# Reading a nanobody interface on a Rho-binding antiterminator

The surface our nanobody covers is a patch of beta strands and neighbouring loops on the Rho-binding antiterminator of Shewanella, with hydrophobic side chains lying among charged ones.

Here is the target: MQSYTPINCDHHDYIELACVRGYPLIIILTDGSEVRGRALTTETRADHSEWLVVKTAVHQRSIRLDSIAKISTDIEGASFSSINLK

And here is the starting nanobody: QVQLVESGGGLVQAGGSLRLSCAASGFTDRLYSMAWYRQAPGKEREWVAAIYIRDGETRYADSVKGRFTISRDNAKNTVYLQMNSLKPEDTAVYYCNVTLLDPDFDFHEYWGQGTQVTVSA

Predicted structure:
């Protein structure tokens, strides 16, 4: 993975909100691949990179925030439906 | 018990078309998405297309964009894959995949047994 580039503060706030609310997410990565999982928490690692932790149907997965192109949720009453980060 | 019944596979010449079906039943949790994957001999299973049930949004792997169309019958929990302009490279076992969302917002994934698609040169 390339060196970490911090994401926009507003985008980070939406990711944190998703974790607080436990939203089921569709996450599109910058390579075009897709991850589906319930938002759990964010983590900062020793190199100052930030990661979103989700629970997929199979296992827990960590996704570096700057590798995310789009996040969507399609539940009724959610505070957002989709956010384009790239 | 969740059941997925696939159909529509077969043998077709390159340039031809096939339509796959997958009927899902035996669940009470929310149907979140339906998808198709495929696996050619000696290769890993790869994602082909998906449809999300609430808004009908569709997504496709780059290798099939413009040739394949995923759709669903709203009155039935049935998903279709229309495959046009088929190439020998599309030869694979095609698997239906269903994702359910339970009341705690956890995803649960189920797979069909697969249907063979063979595209002759």
């Amino acid at each position: 993975m390339q060196s970490y580039t911090p994401i926009n503060c507003d985008h980070h706030d939406y990711i944190e909100l998703a974790c607080v609310r436990g939203y089921p997410l569709i996450i599109i990565l910058t390579d075009g691949s897709e991850v589906r999982g319930r938002a759990l928490t964010t983590e900062t690692r020793a190199d100052h990179s930030e990661w979103l932790v989700v629970k997929t149907a199979v296992h827990q997965r960590s996704i570096r925030l700057d590798s995310i192109a789009k996040i969507s949720t399609d539940i009724e009453g959610a505070s957002f439906s989709s956010i384009n980060l790239k | 018990q969740v059941q997925l019944v696939e159909s529509g596979g077969g043998l077709v010449q390159a340039g031809g078309s096939l339509r796959l079906s997958c009927a899902a039943s035996g669940f009470t949790d929310r149907l979140y998405s339906m998808a198709w994957y495929r696996q050619a001999p000696g290769k890993e299973r790869e994602w082909v297309a998906a449809i999300y049930i609430r808004d009908g949004e569709t997504r496709y792997a780059d290798s099939v964009k413009g040739r394949f169309t995923i759709s669903r019958d709203n009155a039935k929990n049935t998903v279709y894959l229309q495959m046009n302009s088929l190439k020998p490279e599309d030869t694979a076992v095609y698997y239906c995949n269903v994702t359910l969302l339970d009341p705690d917002f956890d995803f649960h994934e189920y797979w069909g047994q697969g249907t063979q698609v063979t595209v002759s040169a």

Every structure and outcome you will meet is a computational prediction, untested by experiment. Residues are numbered sequentially along each chain, without an antibody scheme. Each mutant is built from, and compared with, the best design so far, which I call the parent sequence.

## Y32V

We begin in CDR1, where binder Y32 rests against target I26 and D74. Introduced into the parent sequence, Y32V produces a predicted gain in binding. Valine only grazes those residues, while binder R54 gains a hydrogen bond to the target's T73 backbone. Perhaps the smaller side chain lets the neighbouring loop settle. We keep it.

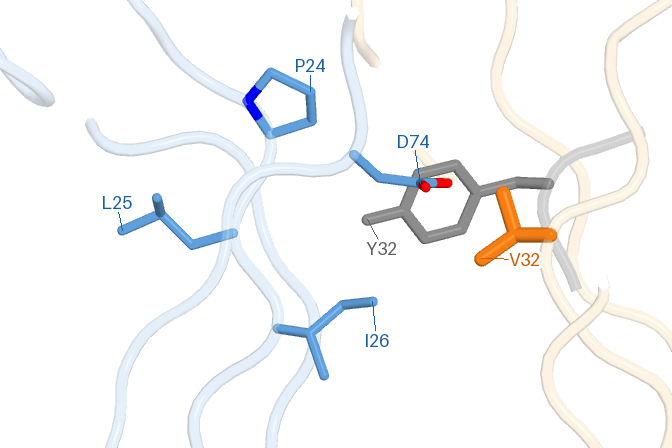
Y32V beside target I26 and D74, with the old side chain gray, the new one orange and target residues blue. Dashes in these pictures mark polar contacts in a single prediction; the description keeps to bonds found in a majority of the models.

## T99A

Binder T99, in CDR3, touches target R36 and hydrogen-bonds to it. Under T99A, predicted binding is far better. Alanine keeps the packing without the hydrogen bond, so a small side chain may suit this spot more than a polar one. We carry A99 forward.

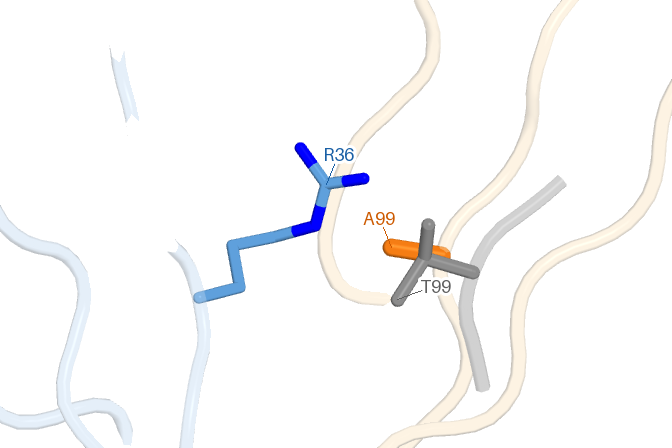
T99A beside target R36.

## E57G and F107V

Binder E57 forms a salt bridge with target K70, and binder F107 lies on target P24, L25, R36 and G37. With both substitutions present, the binder's hold is expected to loosen greatly. No reliable pose emerges. Losing either the charge pair or the ring could be responsible.

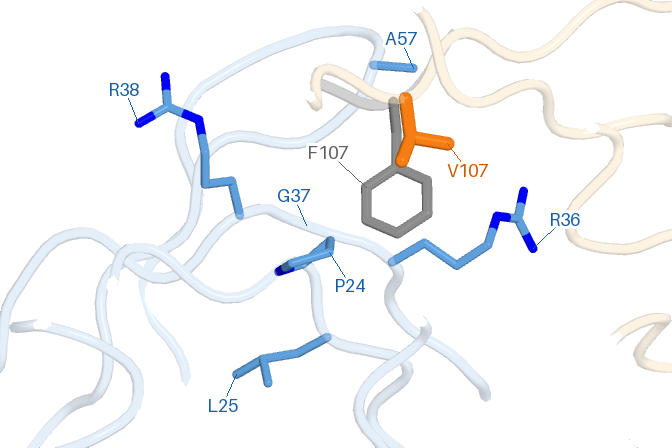
F107V laid onto the parent's pose, near target P24, L25, R36 and G37.

## D104S

Binder D104 only brushes target R38. Putting serine here produces no net change in predicted binding. The new contact is just as faint, suggesting that the charge contributes little. The parent sequence stays.

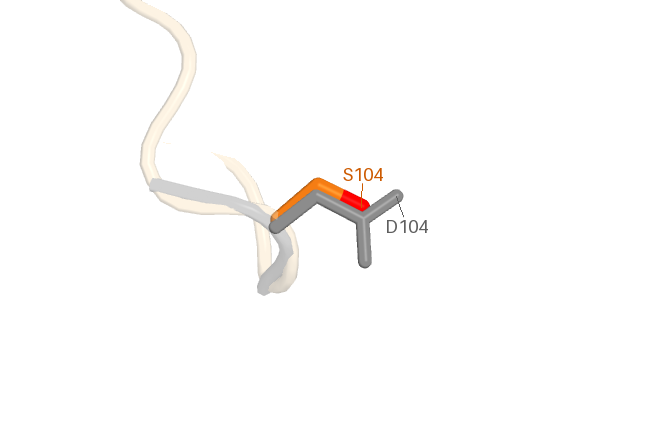
D104S, with no target residue close enough to draw.

## R59Q and D106T

Binder R59 touches target I28 and hydrogen-bonds to the G32 backbone, while binder D106 pairs with target R38 and K55. Under these substitutions, computed binding is far worse. The mutant cannot be placed with confidence, and we cannot say which change costs more.

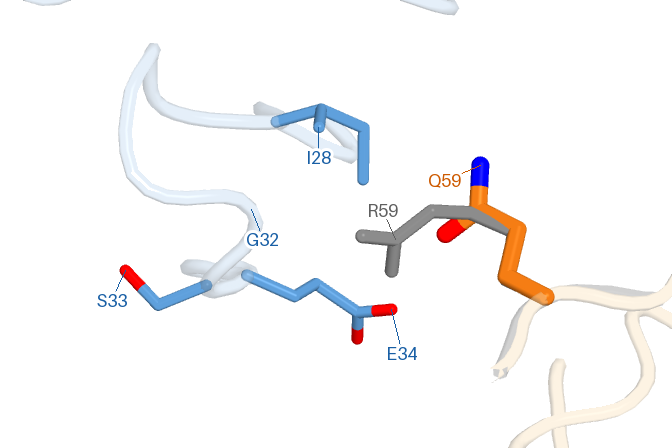
R59Q laid onto the parent's pose, near target I28 and G32.

## F107H

Now we change only binder F107, the ring lying across target P24, L25, R36 and G37. With histidine there, the modelled hold loosens sharply. Histidine gains a hydrogen bond to target D74 but loses L25, and binder R30 loses its salt bridge to that same aspartate. This patch seems to prefer a hydrophobic ring.

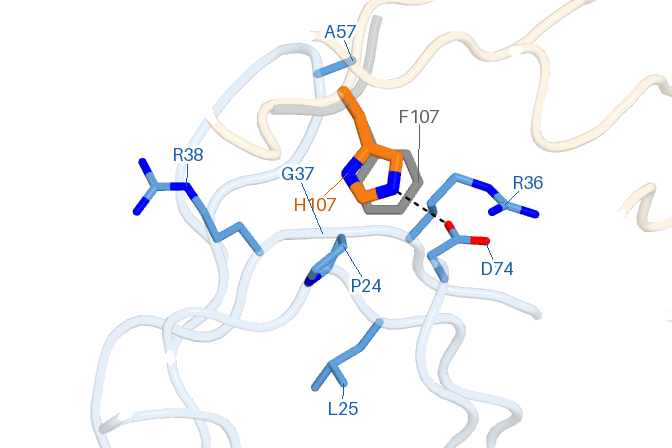
F107H among target P24, L25, R36, G37 and D74.

## S33F and F105Y

Binder S33 scarcely reaches target R36, and binder F105 sits against target P24 and I75. Together, these substitutions produce a large predicted loss. Tyrosine keeps the old contacts, while binder F33 now leans on target R36 and binder A99 loses it. The new ring at 33 may crowd that arginine, though neither substitution is tested alone.

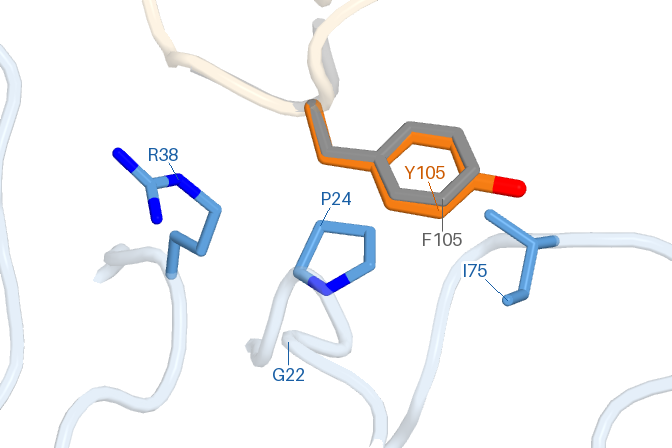
F105Y beside target P24 and I75.

## Y52T and D106F

Binder Y52 lies against target I26 and E34, hydrogen-bonding to the latter, and binder D106 bridges to target R38 and K55. Under this pair, predicted binding is far worse. Threonine hardly reaches I26, phenylalanine touches K55 without any charge pairing, and the pose shifts. Either loss could unseat the binder.

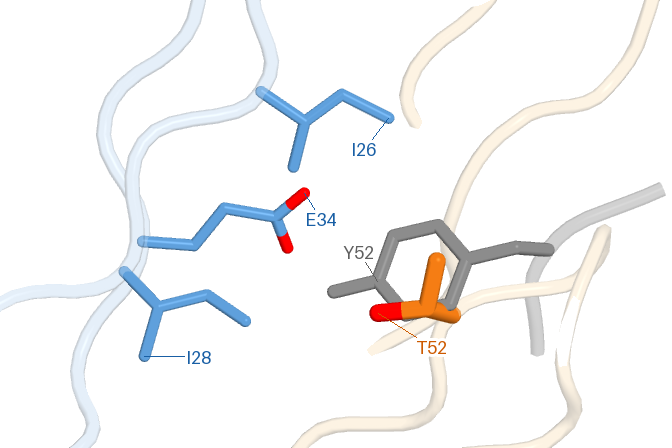
Y52T near target I26, I28 and E34.

## R54K

Binder R54, in CDR2, donates a hydrogen bond to the target's T73 backbone. With lysine in its place, the grip is expected to stay about the same. Lysine merely skims target T73, D74 and I75, so that bond appears dispensable. The parent sequence retains arginine.

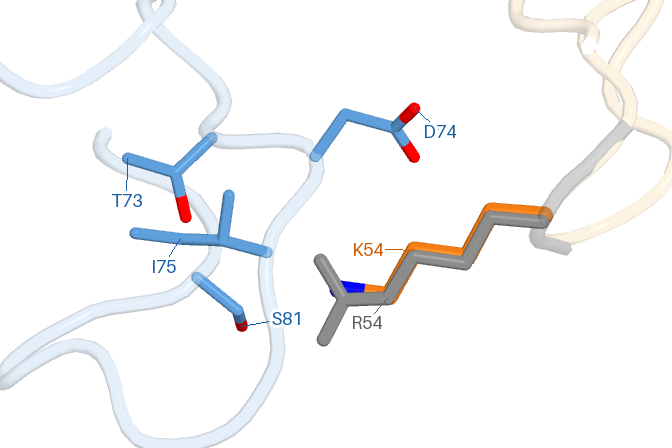
R54K near target T73, D74, I75 and S81.

## Y52F and E57N

Recall that binder Y52 hydrogen-bonds to target E34, and binder E57 pairs with target K70. Introduced together, Y52F and E57N produce a large loss in computed binding. The ring still meets target I26, but those polar links vanish. A new hydrogen bond from binder S33 to target R36 apparently cannot compensate.

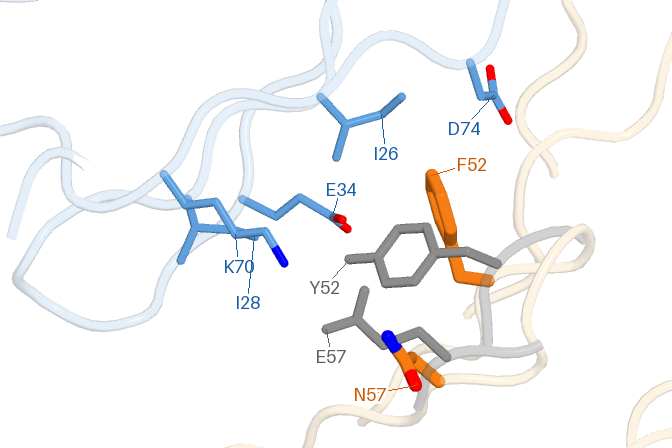
Y52F and E57N near target I26, E34 and K70.

## F105Y and F107G

Both binder rings touch target P24, with F105 also reaching target I75 and F107 covering target L25, R36 and G37. Under these substitutions, modelled binding is far worse, and no dependable pose appears. Given the histidine result, I suspect the missing ring at 107, although tyrosine may contribute.

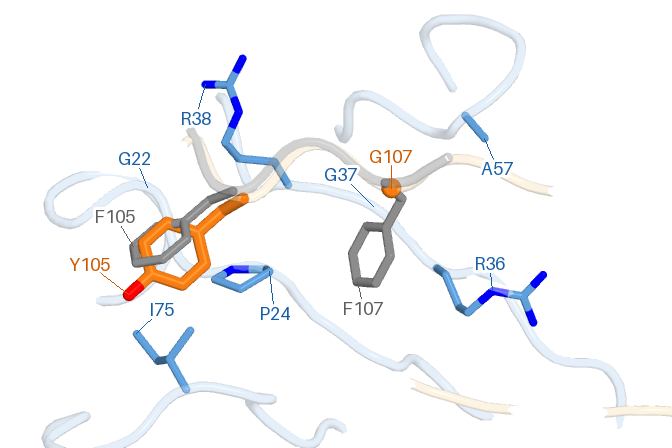
F105Y and F107G laid onto the parent's pose, near target P24, R36 and I75.

## S33R and F105W

We return to binder S33, just within reach of target R36, and binder F105, on target P24 and I75. Provided both substitutions are present, the hold is predicted to tighten. Binder R33 forms a salt bridge with target E34, despite the like charge of target R36 nearby. Tryptophan keeps the old contacts and spreads onto target G22, Y23 and R38.

Elsewhere, binder D55 pairs with target K70, binder R54 meets target S81, and the binder's D104 backbone hydrogen-bonds to target R38, while binder R30 loses its salt bridge to target D74. Charge pairing and broader packing may both help. Both substitutions join the parent sequence.

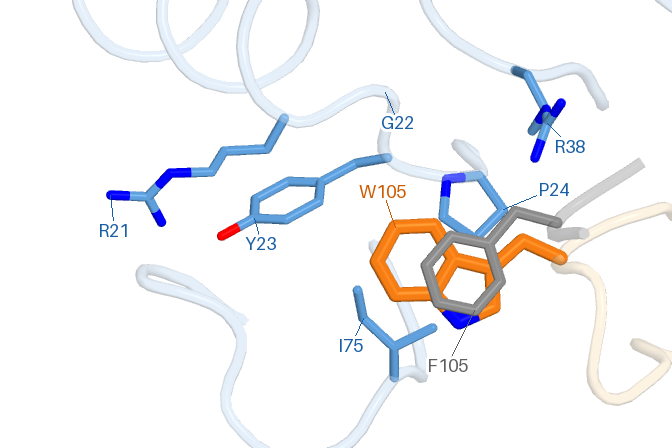
F105W among target G22, Y23, P24, R38 and I75.

## W105G

Next, glycine replaces that binder tryptophan, which spans target G22 to P24, R38 and I75. This substitution produces a predicted loss in binding. Glycine makes only glancing contact with P24 and R38, although binder R54 gains a salt bridge to target D74. The broad ring probably supplies useful packing.

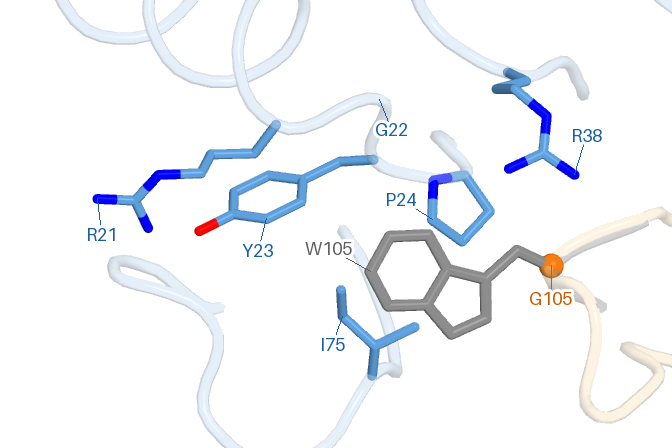
W105G near target G22, Y23, P24, R38 and I75.

## R54K and R59K

Binder R54 now rests on target D74 and S81, while binder R59 contacts target I28 and the G32 backbone. With lysine at both positions, expected binding is far worse, and the pose is uncertain. Because R54K alone is neutral in an earlier parent sequence, suspicion falls on position 59, where lysine may not reproduce arginine's reach and hydrogen bonding.

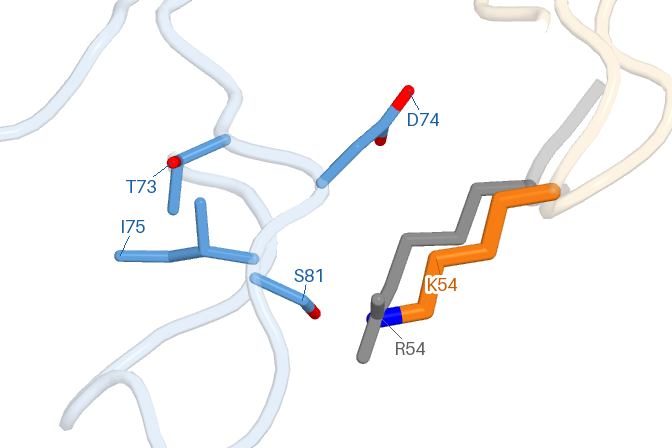
R54K laid onto the parent's pose, near target D74 and S81.

## D106Y and F107G

By now binder D106 only grazes target R38, whereas binder F107 covers target P24 to I26, R36 and G37. Once both are replaced, the computed hold loosens greatly. There is no trustworthy pose to inspect, but removing the phenylalanine is again the likelier cause.

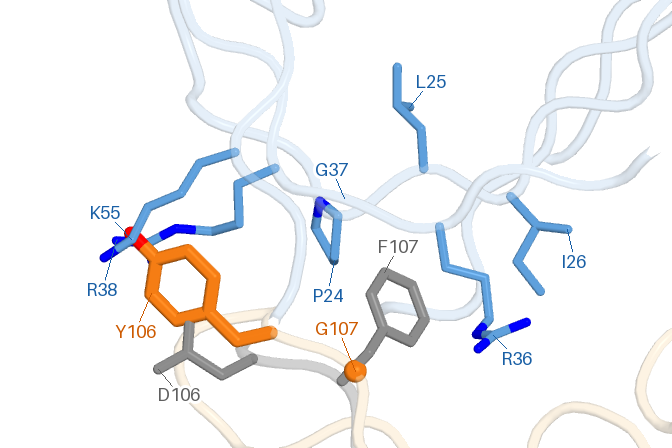
D106Y and F107G laid onto the parent's pose, near target P24, R36, R38 and K55.

## Y52A

Binder Y52 still lies on target I26 and hydrogen-bonds to E34. Introduced alone, Y52A produces a loss in predicted binding. Alanine has no lasting contact, and its neighbours rearrange. Binder R33 replaces V32 on target I26, and binder R30 and R54 pair with target D74, while binder D55 loses target K70. The new contacts seem to offset the missing tyrosine only partly.

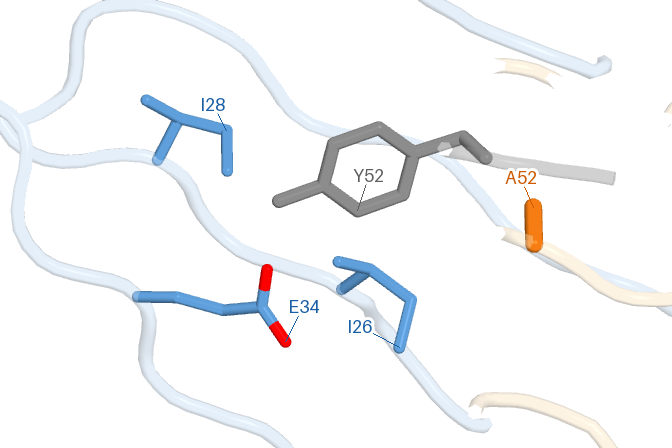
Y52A near target I26, I28 and E34.

## Y32V, S33R, T99A and F105W together

Our best design carries these four substitutions. Its interface is confidently modelled, and it is predicted to bind far better than the starting nanobody.

Here is its sequence: QVQLVESGGGLVQAGGSLRLSCAASGFTDRLVRMAWYRQAPGKEREWVAAIYIRDGETRYADSVKGRFTISRDNAKNTVYLQMNSLKPEDTAVYYCNVALLDPDWDFHEYWGQGTQVTVSA

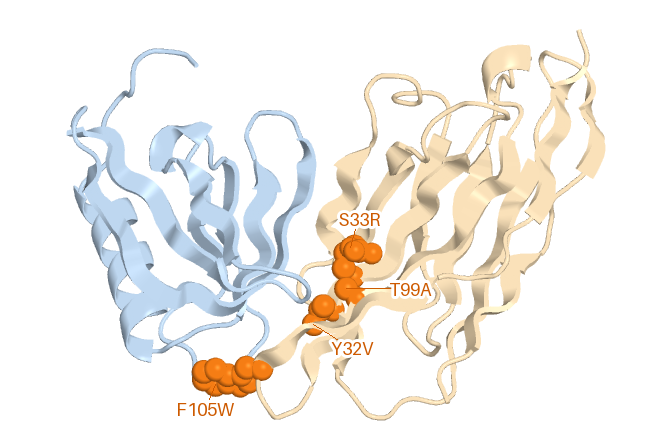
The whole final complex, with the target pale blue, the binder pale orange and the side chains that differ from the start as orange spheres.

So what does this target want? The predictions favor hydrophobic rings in CDR3 around target P24: phenylalanine at binder position 107 and tryptophan at 105. Facing target E34, they favor tyrosine at binder 52 and arginine at 33, though that arginine is never tested apart from a change at 105. They also favor smaller side chains at two binder positions, valine at 32 beside target I26 and especially alanine at 99 against target R36.

Binder E57, opposite target K70, and binder R59, beside target I28 and G32, look worth keeping, as does binder D106, but that evidence comes entirely from double mutants. Binder positions 54 and 104 each tolerate the single substitution tried. What the predictions disfavor most clearly is a polar ring at binder 107, or stripping away the rings at 52 and 105.